# Shaping a nanobody against a bacterial DNA alkylation repair enzyme

A phenylalanine one residue from the end of the chain marked this site on the target, a bacterial DNA alkylation repair enzyme. Its ring belonged to a mostly helical surface that mixed hydrophobic side chains with charges of both signs.

Target sequence: MKRTGFVLMVQYVVHHKKAPDAKCLEFLQRIEEEASDQRNFVKKATNWCLRQIGKRNKHLHPIAIECAERIARQESSSAKWIAADALREFRSEGVLRRLFT

Starting nanobody: QVQLQQSGGGLVQAGGSLRLSCAASGRTFSTYTMGWFRQAPGKEREFVGGISHRSGSTTYADSVRGRFTISRDDAKATVYLQMNSLKPEDTAVYYCATTLLTRVTSDEALYYIWGQGTQVTVSS

Predicted complex (target, then binder):
Amino acid sequence: MKRTGFVLMVQYVVHHKKAPDAKCLEFLQRIEEEASDQRNFVKKATNWCLRQIGKRNKHLHPIAIECAERIARQESSSAKWIAADALREFRSEGVLRRLFT
Amino acid sequence: QVQLQQSGGGLVQAGGSLRLSCAASGRTFSTYTMGWFRQAPGKEREFVGGISHRSGSTTYADSVRGRFTISRDDAKATVYLQMNSLKPEDTAVYYCATTLLTRVTSDEALYYIWGQGTQVTVSS
């Protein structure tokens, strides 16, 4: 994995709240590709980026959930943790009220 | 993009039965928490009941408890509302809806995908 490119992607998502949805969709693909990387910093950054995208707006939210569900089906303990943690947050009442009410 | 397609409504005499269906299509989420709402003419939409994500636990409004049963077929991505002992006051447009919560809620604001609605008319 190219560490610098992935770190820059995470920083971009975190600091650019107005990033176009199309860019976030590209990042979801990259997140899915990196989800099986067992290294702790990659796992945490992947999870954090996924959660930031899925909380961005009501258009991206269901797409991020589908991405998390695909990640959950990977044969990797890191992927399963990333997905379970993200889905728990995405399905929380607080997030849903903020995005849909 | 989940879409909900409803079917099964119609006209029935008081005391009769109907079964409503709500099929999810597109990107199917057979594990969604599903709710049923209804709206009679001139009234606000009200909660009827729902079935929770994964556990299958059901919840019902007091007005329909014991008469209505909600079930789900995950293989067909379909939720059913079996309505027995129908009364004229059950006349309404019935809506199915999904929430991403893992529990049923009566708060319609938390349901973000709605079916098109199905008319149920109960004659006396």
């Amino acid at each position: 994995m190219k560490r610098t490119g992935f770190v820059l992607m995470v920083q971009y998502v975190v600091h650019h709240k107005k990033a176009p949805d199309a860019k976030c969709l590209e990042f979801l693909q990259r997140i899915e590709e990196e989800a099986s990387d067992q290294r702790n910093f990659v796992k945490k950054a992947t999870n954090w980026c996924l959660r930031q995208i899925g909380k961005r707006n009501k258009h991206l939210h269901p797409i991020a959930i589908e991405c998390a569900e695909r990640i959950a089906r990977q044969e990797s303990s890191s992927a399963k943790w990333i997905a379970a943690d993200a889905l728990r947050e995405f399905r929380s009442e607080g997030v849903l009220r903020r995005l849909f009410t | 993009q989940v879409q909900l397609q409803q079917s099964g409504g119609g006209l029935v005499q008081a005391g009769g039965s109907l079964r409503l269906s709500c099929a999810a299509s597109g990107r199917t989420f057979s594990t969604y928490t599903m709710g049923w709402f209804r709206q009679a003419p001139g009234k606000e939409r009200e909660f009827v009941g729902g079935i929770s994500h994964r556990s299958g636990s059901t919840t019902y409004a007091d007005s329909v408890r014991g008469r209505f049963t909600i079930s789900r077929d995950d293989a067909k991505a379909t939720v059913y509302l079996q309505m027995n002992s129908l009364k004229p006051e059950d006349t309404a447009v019935y809506y199915c809806a999904t929430t991403l919560l893992t529990r049923v809620t009566s708060d319609e604001a938390l349901y973000y995908i709605w079916g098109q609605g199905t008319q149920v008319t109960v004659s006396s």

All structures here were predicted, and every binding outcome was inferred from them without any measurement. Residues are numbered sequentially along each chain, not by an antibody scheme.

In the starting model, the binder's third variable loop, CDR3, made most of the contacts. Its Leu100, Leu101 and Leu110 gathered around target Leu96, and its Arg103 and Asp107 paired with target Glu93 and Arg97, respectively. CDR1 contributed Arg27, and CDR2 contributed His53.

## The aromatic contacts

The first candidate changed binder Tyr112 to Ile and was predicted to bind about as well as the start. Both side chains rested against target Phe100, so this CDR3 contact apparently did not require a ring. Tyr112 stayed.

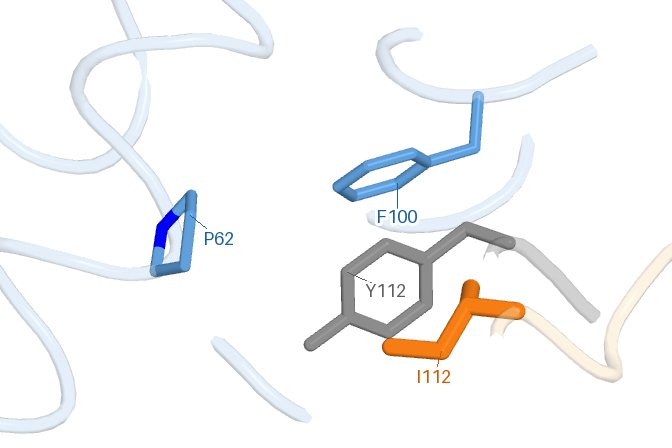
Tyr112 to Ile, with the old side chain in gray, the new one in orange, and target Pro62 and Phe100 in blue. Throughout, dashed lines are the polar contacts of just the one model drawn; the description keeps to bonds found in a majority of the models.

Changing binder His53 to Phe left predicted binding essentially unchanged. Histidine had both packed against target Arg91 and hydrogen-bonded to it, while phenylalanine kept only the packing. The hydrogen bond may have been worth little, or the larger ring may have compensated. The edit was not kept.

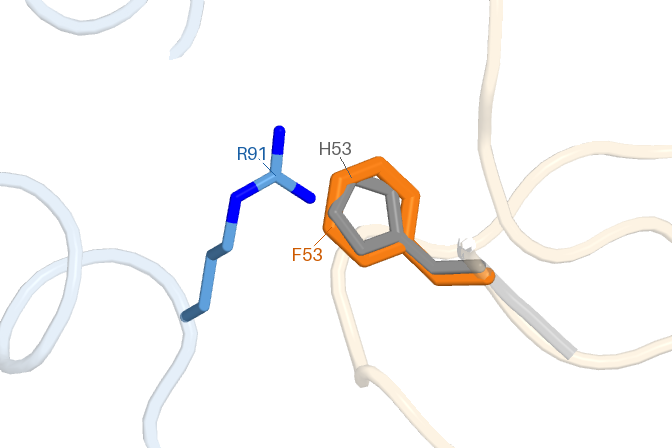
His53 to Phe beside target Arg91.

## The CDR3 leucines and neighboring charges

With binder Arg27 to Gly, Arg103 to Tyr and Leu110 to Val, the modelled interface deteriorated sharply. The arginines had formed salt bridges with target Glu66 and Glu93, and the leucine had lain against target Glu93, Leu96 and Arg97. The candidate could not be placed reliably, so lost charge pairing and reduced packing both remained possible causes.

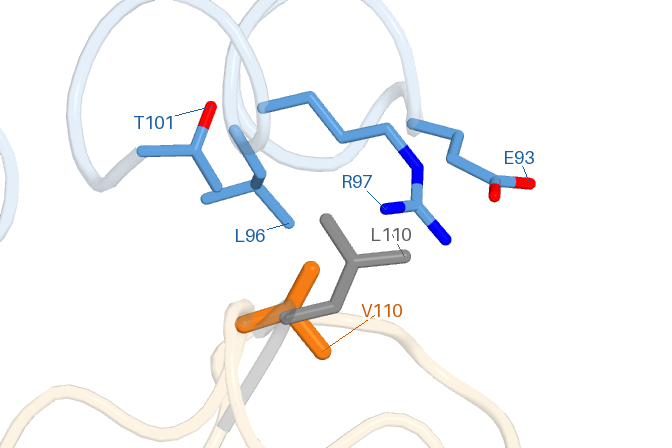
Leu110 to Val with target Glu93, Leu96 and Arg97.

A candidate carrying Leu100 to Ala, Ser106 to Arg and Leu110 to Asp was predicted to bind far more weakly. Binder Leu100 had packed against target Ile65 and Leu96, whereas Ser106 had no stable partner. No dependable pose emerged. Shortening one leucine and replacing another with a charge plausibly stripped the hydrophobic cover from target Leu96.

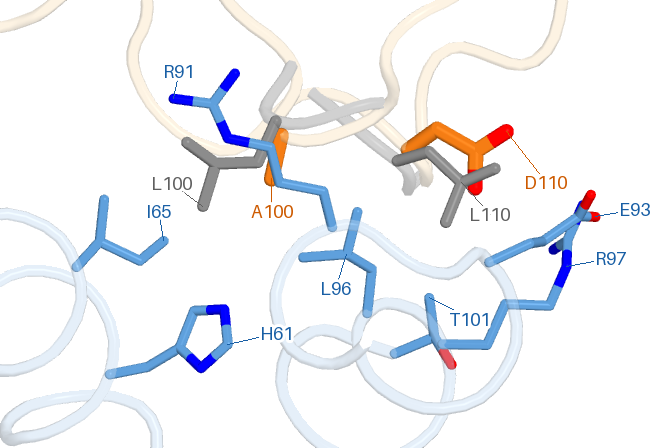
Leu100 to Ala and Leu110 to Asp, overlaid on the earlier pose, with target Ile65, Glu93 and Leu96.

Together, binder His53 to Ile, Thr102 to Asp and Asp107 to Asn were predicted to weaken binding. His53 had engaged target Arg91, Thr102 had only grazed it, and Asp107 had paired with target Arg97. The new arrangement was uncertain, leaving the three effects unresolved.

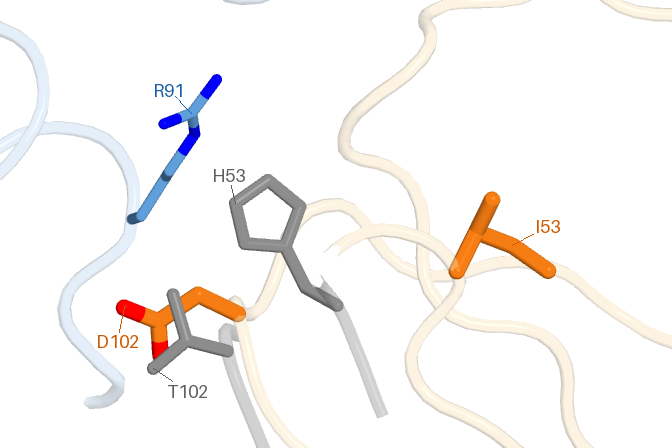
Thr102 to Asp and His53 to Ile around target Arg91.

Binder Phe29 to Met, Leu100 to Ile and Leu110 to Phe yielded a candidate predicted to bind far worse. Phe29 in CDR1 had made no lasting target contact, while both leucines had touched target Leu96. All three positions stayed hydrophobic, so side-chain shape may have mattered, but the pose was too uncertain to show how.

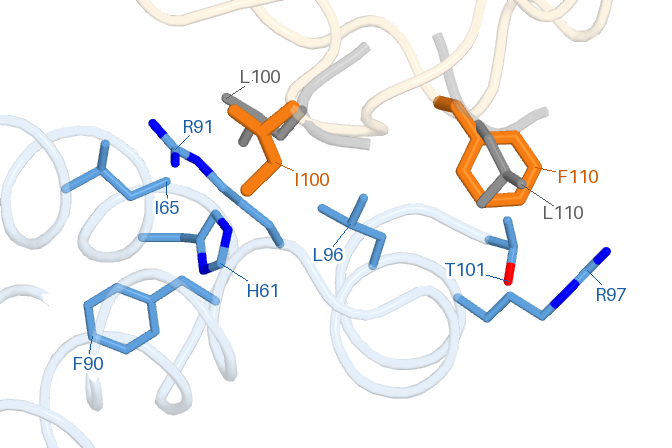
Leu100 to Ile and Leu110 to Phe with target Ile65, Leu96 and Arg97.

On its own, binder Asp107 to Asn was predicted to weaken binding greatly. Asparagine has nearly the shape of aspartate but no charge, so the salt bridge to target Arg97 was probably important, although the candidate gave no trustworthy pose. The earlier candidate with this same edit had suffered less, suggesting that its changes at positions 53 and 102 partly compensated.

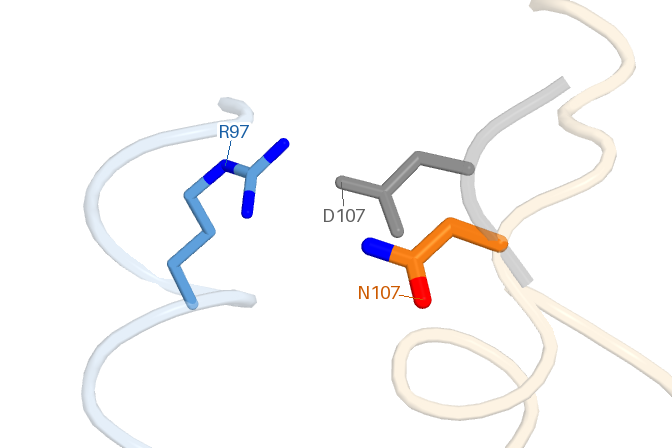
Asp107 to Asn beside target Arg97.

Under binder His53 to Asp, Asp107 to Gly and Leu110 to Gln, the modelled interface deteriorated severely. These edits removed the ring against target Arg91, the charge facing Arg97 and a hydrophobic partner of Leu96. The new contacts could not be established, but losing binder Asp107 might have been enough. The start remained the best design so far.

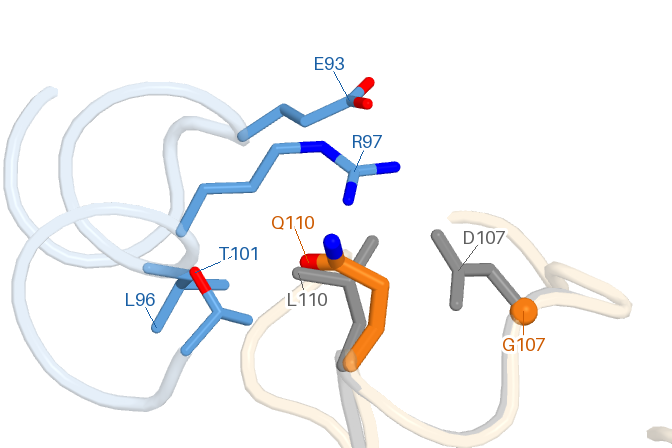
Leu110 to Gln and Asp107 to Gly, overlaid on the earlier pose, with target Glu93, Leu96 and Arg97.

## CDR1 and the surroundings of target Arg91

The candidate combining Arg27 to Leu, Thr31 to Ile and Tyr112 to Asp was predicted to bind far more tightly. In CDR1, position 27 gave up its salt bridge to target Glu66 and made no lasting contact, but also shed a positive charge near target Arg70. Where Thr31 had lacked a steady partner, Ile31 packed against target Ile65 and hydrogen-bonded through backbone to target Arg91.

In CDR3, Asp112 kept the contact with target Phe100 and added a salt bridge to target Lys58. Elsewhere, binder Thr28 gained a hydrogen bond to target Glu66, and binder Leu100 reached target Pro62. Both the added packing and the new charge pair may have helped, though no edit was isolated. All three were carried forward.

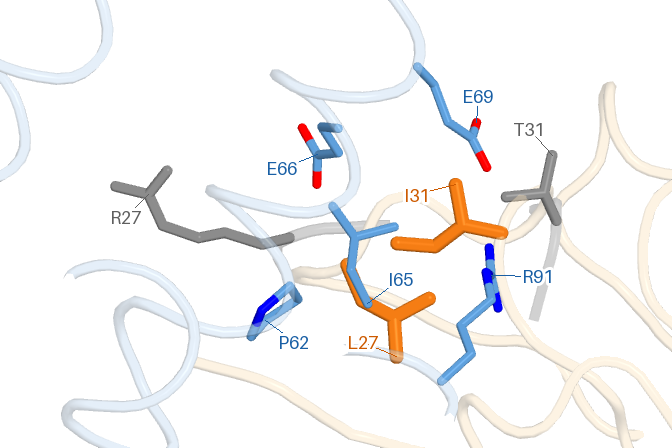
Thr31 to Ile and Arg27 to Leu, with the old binder overlaid on the new pose, near target Ile65, Glu66 and Arg91.

On that background, binder Thr102 to Glu was predicted to strengthen binding. Threonine had by then been packing against target Arg91. Glutamate preserved this and added both a salt bridge and a backbone-to-backbone hydrogen bond to it, while binder His53 regained contact with the same arginine. A long acidic side chain apparently suited this basic partner, and the candidate became the best design so far.

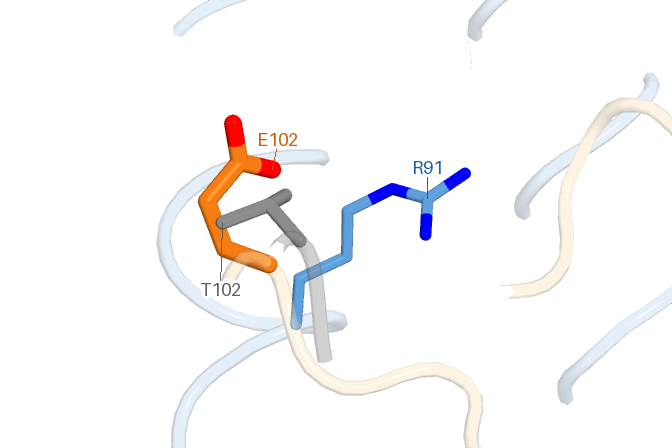
Thr102 to Glu beside target Arg91.

## CDR3 along the target's terminal helix

Binder Leu101 to Val, Leu110 to Phe and Asp112 to Val gave a candidate predicted to bind much worse. Val101 touched target Leu96 but no longer Glu93, and Val112 retained target Phe100 without the bridge to Lys58. Binder Asp107 also lost its salt bridge, and Glu102 its backbone hydrogen bond. Binder Phe110 and Leu100 both gained contact with target Leu96, but extra packing seemingly could not repay the polar losses.

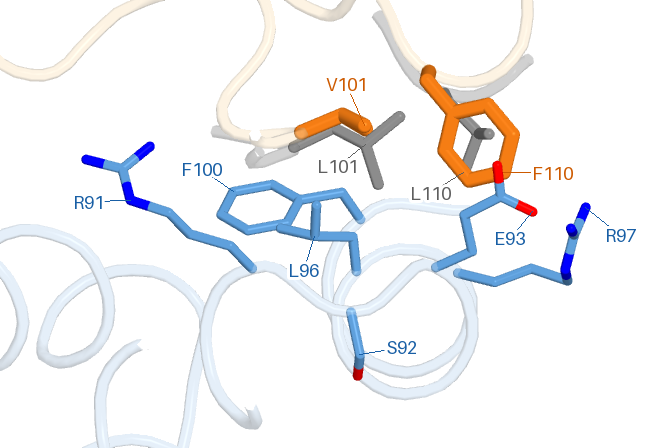
Leu110 to Phe and Leu101 to Val with target Glu93, Leu96 and Arg97.

Changing binder Leu100 to Met, Leu101 to Asp and Asp112 to Tyr made the modelled interface deteriorate greatly. No reliable placement was found. Leu101 had lain against target Glu93 and Leu96, where an aspartate would probably meet a like charge and a nonpolar surface, and tyrosine could not preserve the salt bridge to target Lys58.

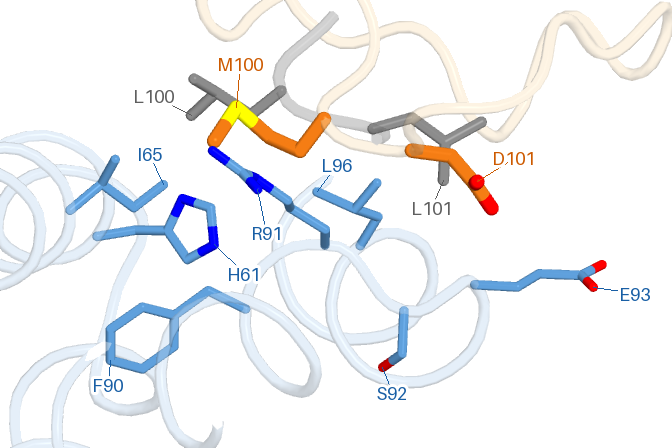
Leu100 to Met and Leu101 to Asp with target Ile65, Glu93 and Leu96.

With binder Thr33 to Asn, Ser52 to Asn and Thr99 to Ser, the modelled interface improved. Positions 33 in CDR1 and 52 in CDR2 had no consistent target contact before or after, and position 99 in CDR3 only brushed target Leu96 either way. Binder Ile31 gained packing against target Glu66, but the edited residues' own contacts did not explain the result. This became the best design so far.

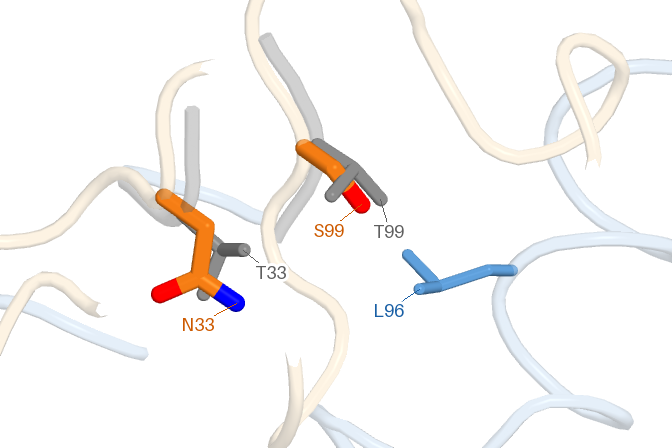
Thr99 to Ser and Thr33 to Asn, shown with target Leu96.

A candidate with Leu101 to Ile, Glu102 to Asp and Leu110 to Asp was predicted to bind much more weakly. Binder Leu101 had spanned target Ser92, Glu93 and Leu96, Glu102 had held target Arg91, and Leu110 had rested on target Glu93 and Arg97. With the pose unresolved, altered branching, shorter reach and repulsion from Glu93 were all possible explanations.

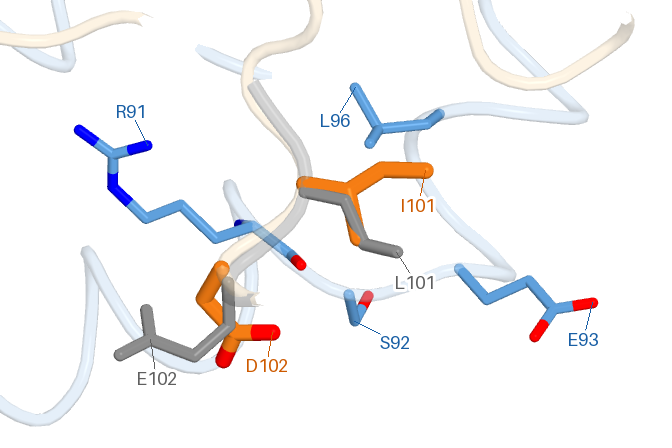
Glu102 to Asp and Leu101 to Ile, overlaid on the earlier pose, with target Arg91, Ser92, Glu93 and Leu96.

Binder Ser99 to Pro, Leu110 to Gly and Tyr111 to Leu were predicted to weaken binding severely. Ser99 and Tyr111 had only skimmed target Leu96 and Phe100, respectively, but glycine removed the side chain lying against target Glu93 and Arg97. Proline and glycine might also have reshaped CDR3, though the model was too uncertain to show it.

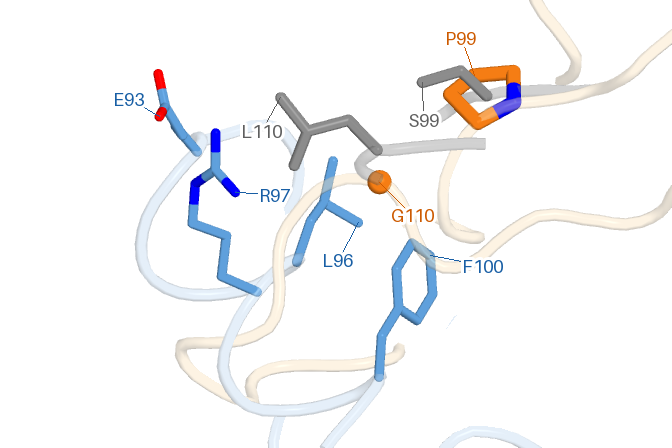
Leu110 to Gly and Ser99 to Pro, overlaid on the earlier pose, with target Glu93, Leu96 and Arg97.

## The patch around target Pro62 and Ile65

With binder Ile31 to Asp, Leu100 to Ile and Leu101 to Asp, the modelled interface deteriorated steeply. Ile31 and Leu100 had shared target Pro62 and Ile65, while Leu101 covered target Leu96. The candidate had no convincing pose. Carboxylates are costly to remove from water, which probably made the aspartates poor substitutes at these packing positions.

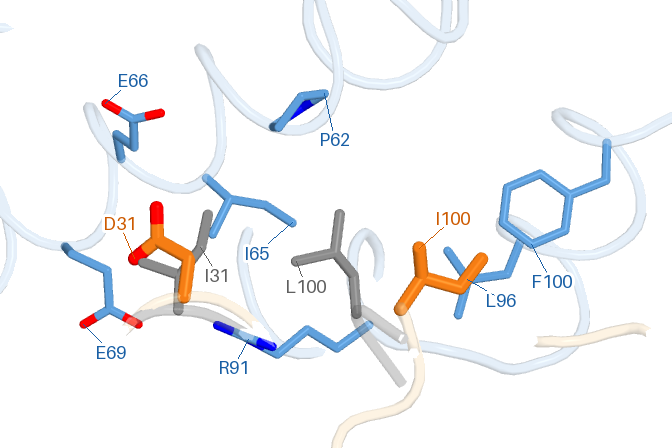
Leu100 to Ile and Ile31 to Asp, overlaid on the earlier pose, with target Pro62, Ile65 and Glu66.

Combining binder His53 to Asn, Leu110 to Ile and Asp112 to Tyr produced a candidate predicted to bind far worse. Asn53 let go of target Arg91, Ile110 traded target Glu93 for Leu96, and Tyr112 kept target Phe100 but lost the bridge to Lys58. Binder Ile31 also shifted from target Pro62 and Glu66 to Glu69, suggesting that the disturbance spread to CDR1.

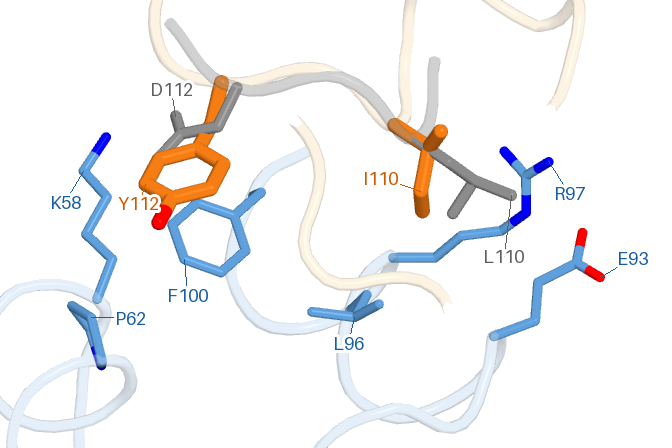
Leu110 to Ile and Asp112 to Tyr with target Lys58, Leu96, Arg97 and Phe100.

Binder Leu100 to Asp, Glu102 to Leu and Asp107 to Gln left a candidate predicted to bind much more weakly. These put a charge where leucine had met target Pro62 and Ile65, and removed the acids facing target Arg91 and Arg97. The new contacts were indeterminate, but the outcome agreed with the earlier cost of neutralizing Asp107.

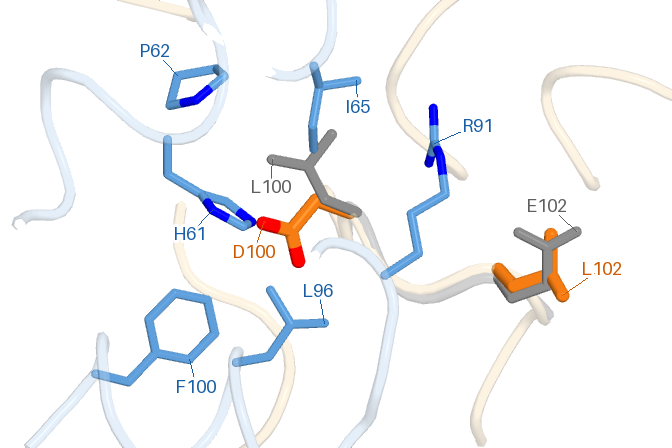
Leu100 to Asp and Glu102 to Leu, overlaid on the earlier pose, with target Pro62, Ile65 and Arg91.

A candidate bearing Tyr32 to His, Leu100 to Phe and Tyr111 to Asp was predicted to bind far more weakly. The two binder tyrosines had made only glancing contact with target Pro62 and Phe100, respectively. A ring may have been too bulky for the leucine's place against target Pro62 and Ile65, but without a credible pose or separate edits this remained conjecture.

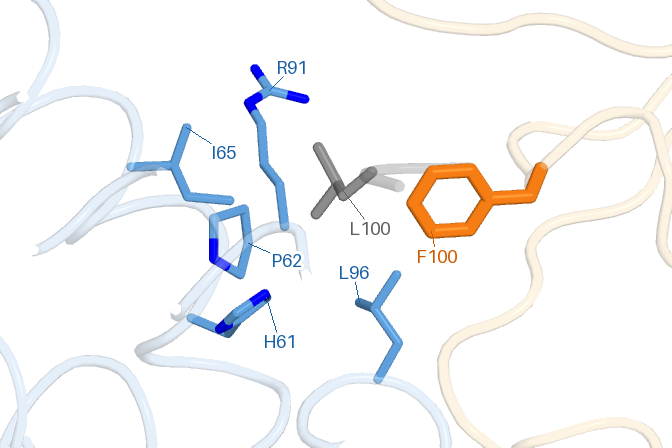
Leu100 to Phe, overlaid on the earlier pose, with target Pro62, Ile65 and Arg91.

## The interface as a whole

The best design overall carried Arg27 to Leu, Thr31 to Ile, Thr33 to Asn, Ser52 to Asn, Thr99 to Ser, Thr102 to Glu and Tyr112 to Asp. It was predicted to bind far more tightly than the start, with a confidently modelled interface.

Final nanobody: QVQLQQSGGGLVQAGGSLRLSCAASGLTFSIYNMGWFRQAPGKEREFVGGINHRSGSTTYADSVRGRFTISRDDAKATVYLQMNSLKPEDTAVYYCATSLLERVTSDEALYDIWGQGTQVTVSS

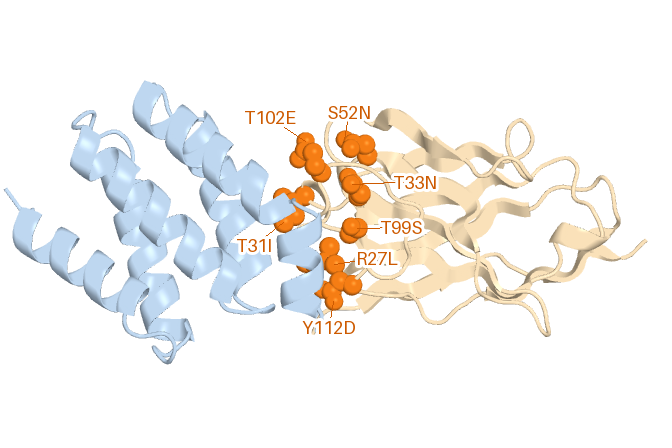
The final complex, with the target in pale blue, the binder in pale orange and side chains that differ from the start as orange spheres.

The predictions favored aliphatic packing supported by matched charges. Binder Ile31 and Leu100 covered target Pro62 and Ile65, while binder Leu101 and Leu110 lay along the stretch from target Ser92 to Arg97. Single edits gave the clearest support for two binder acids: Asp107 opposite target Arg97, and Glu102 beside target Arg91, although in the final model Glu102 retained only its packing and backbone hydrogen bond. Binder Asp112, Arg54 and Thr28 added polar links to target Lys58, Glu69 and Glu66, respectively.

The predictions disfavored neutralizing binder Asp107. Candidates that gave up Asp112, or replaced Leu100, Leu101 or Leu110 even with similar side chains, also fared much worse, though always alongside other edits. In these models the target preferred a binder that kept its CDR3 leucines, offered acids to target Lys58, Arg91 and Arg97, and placed no charge on the hydrophobic patches around target Ile65 and Leu96.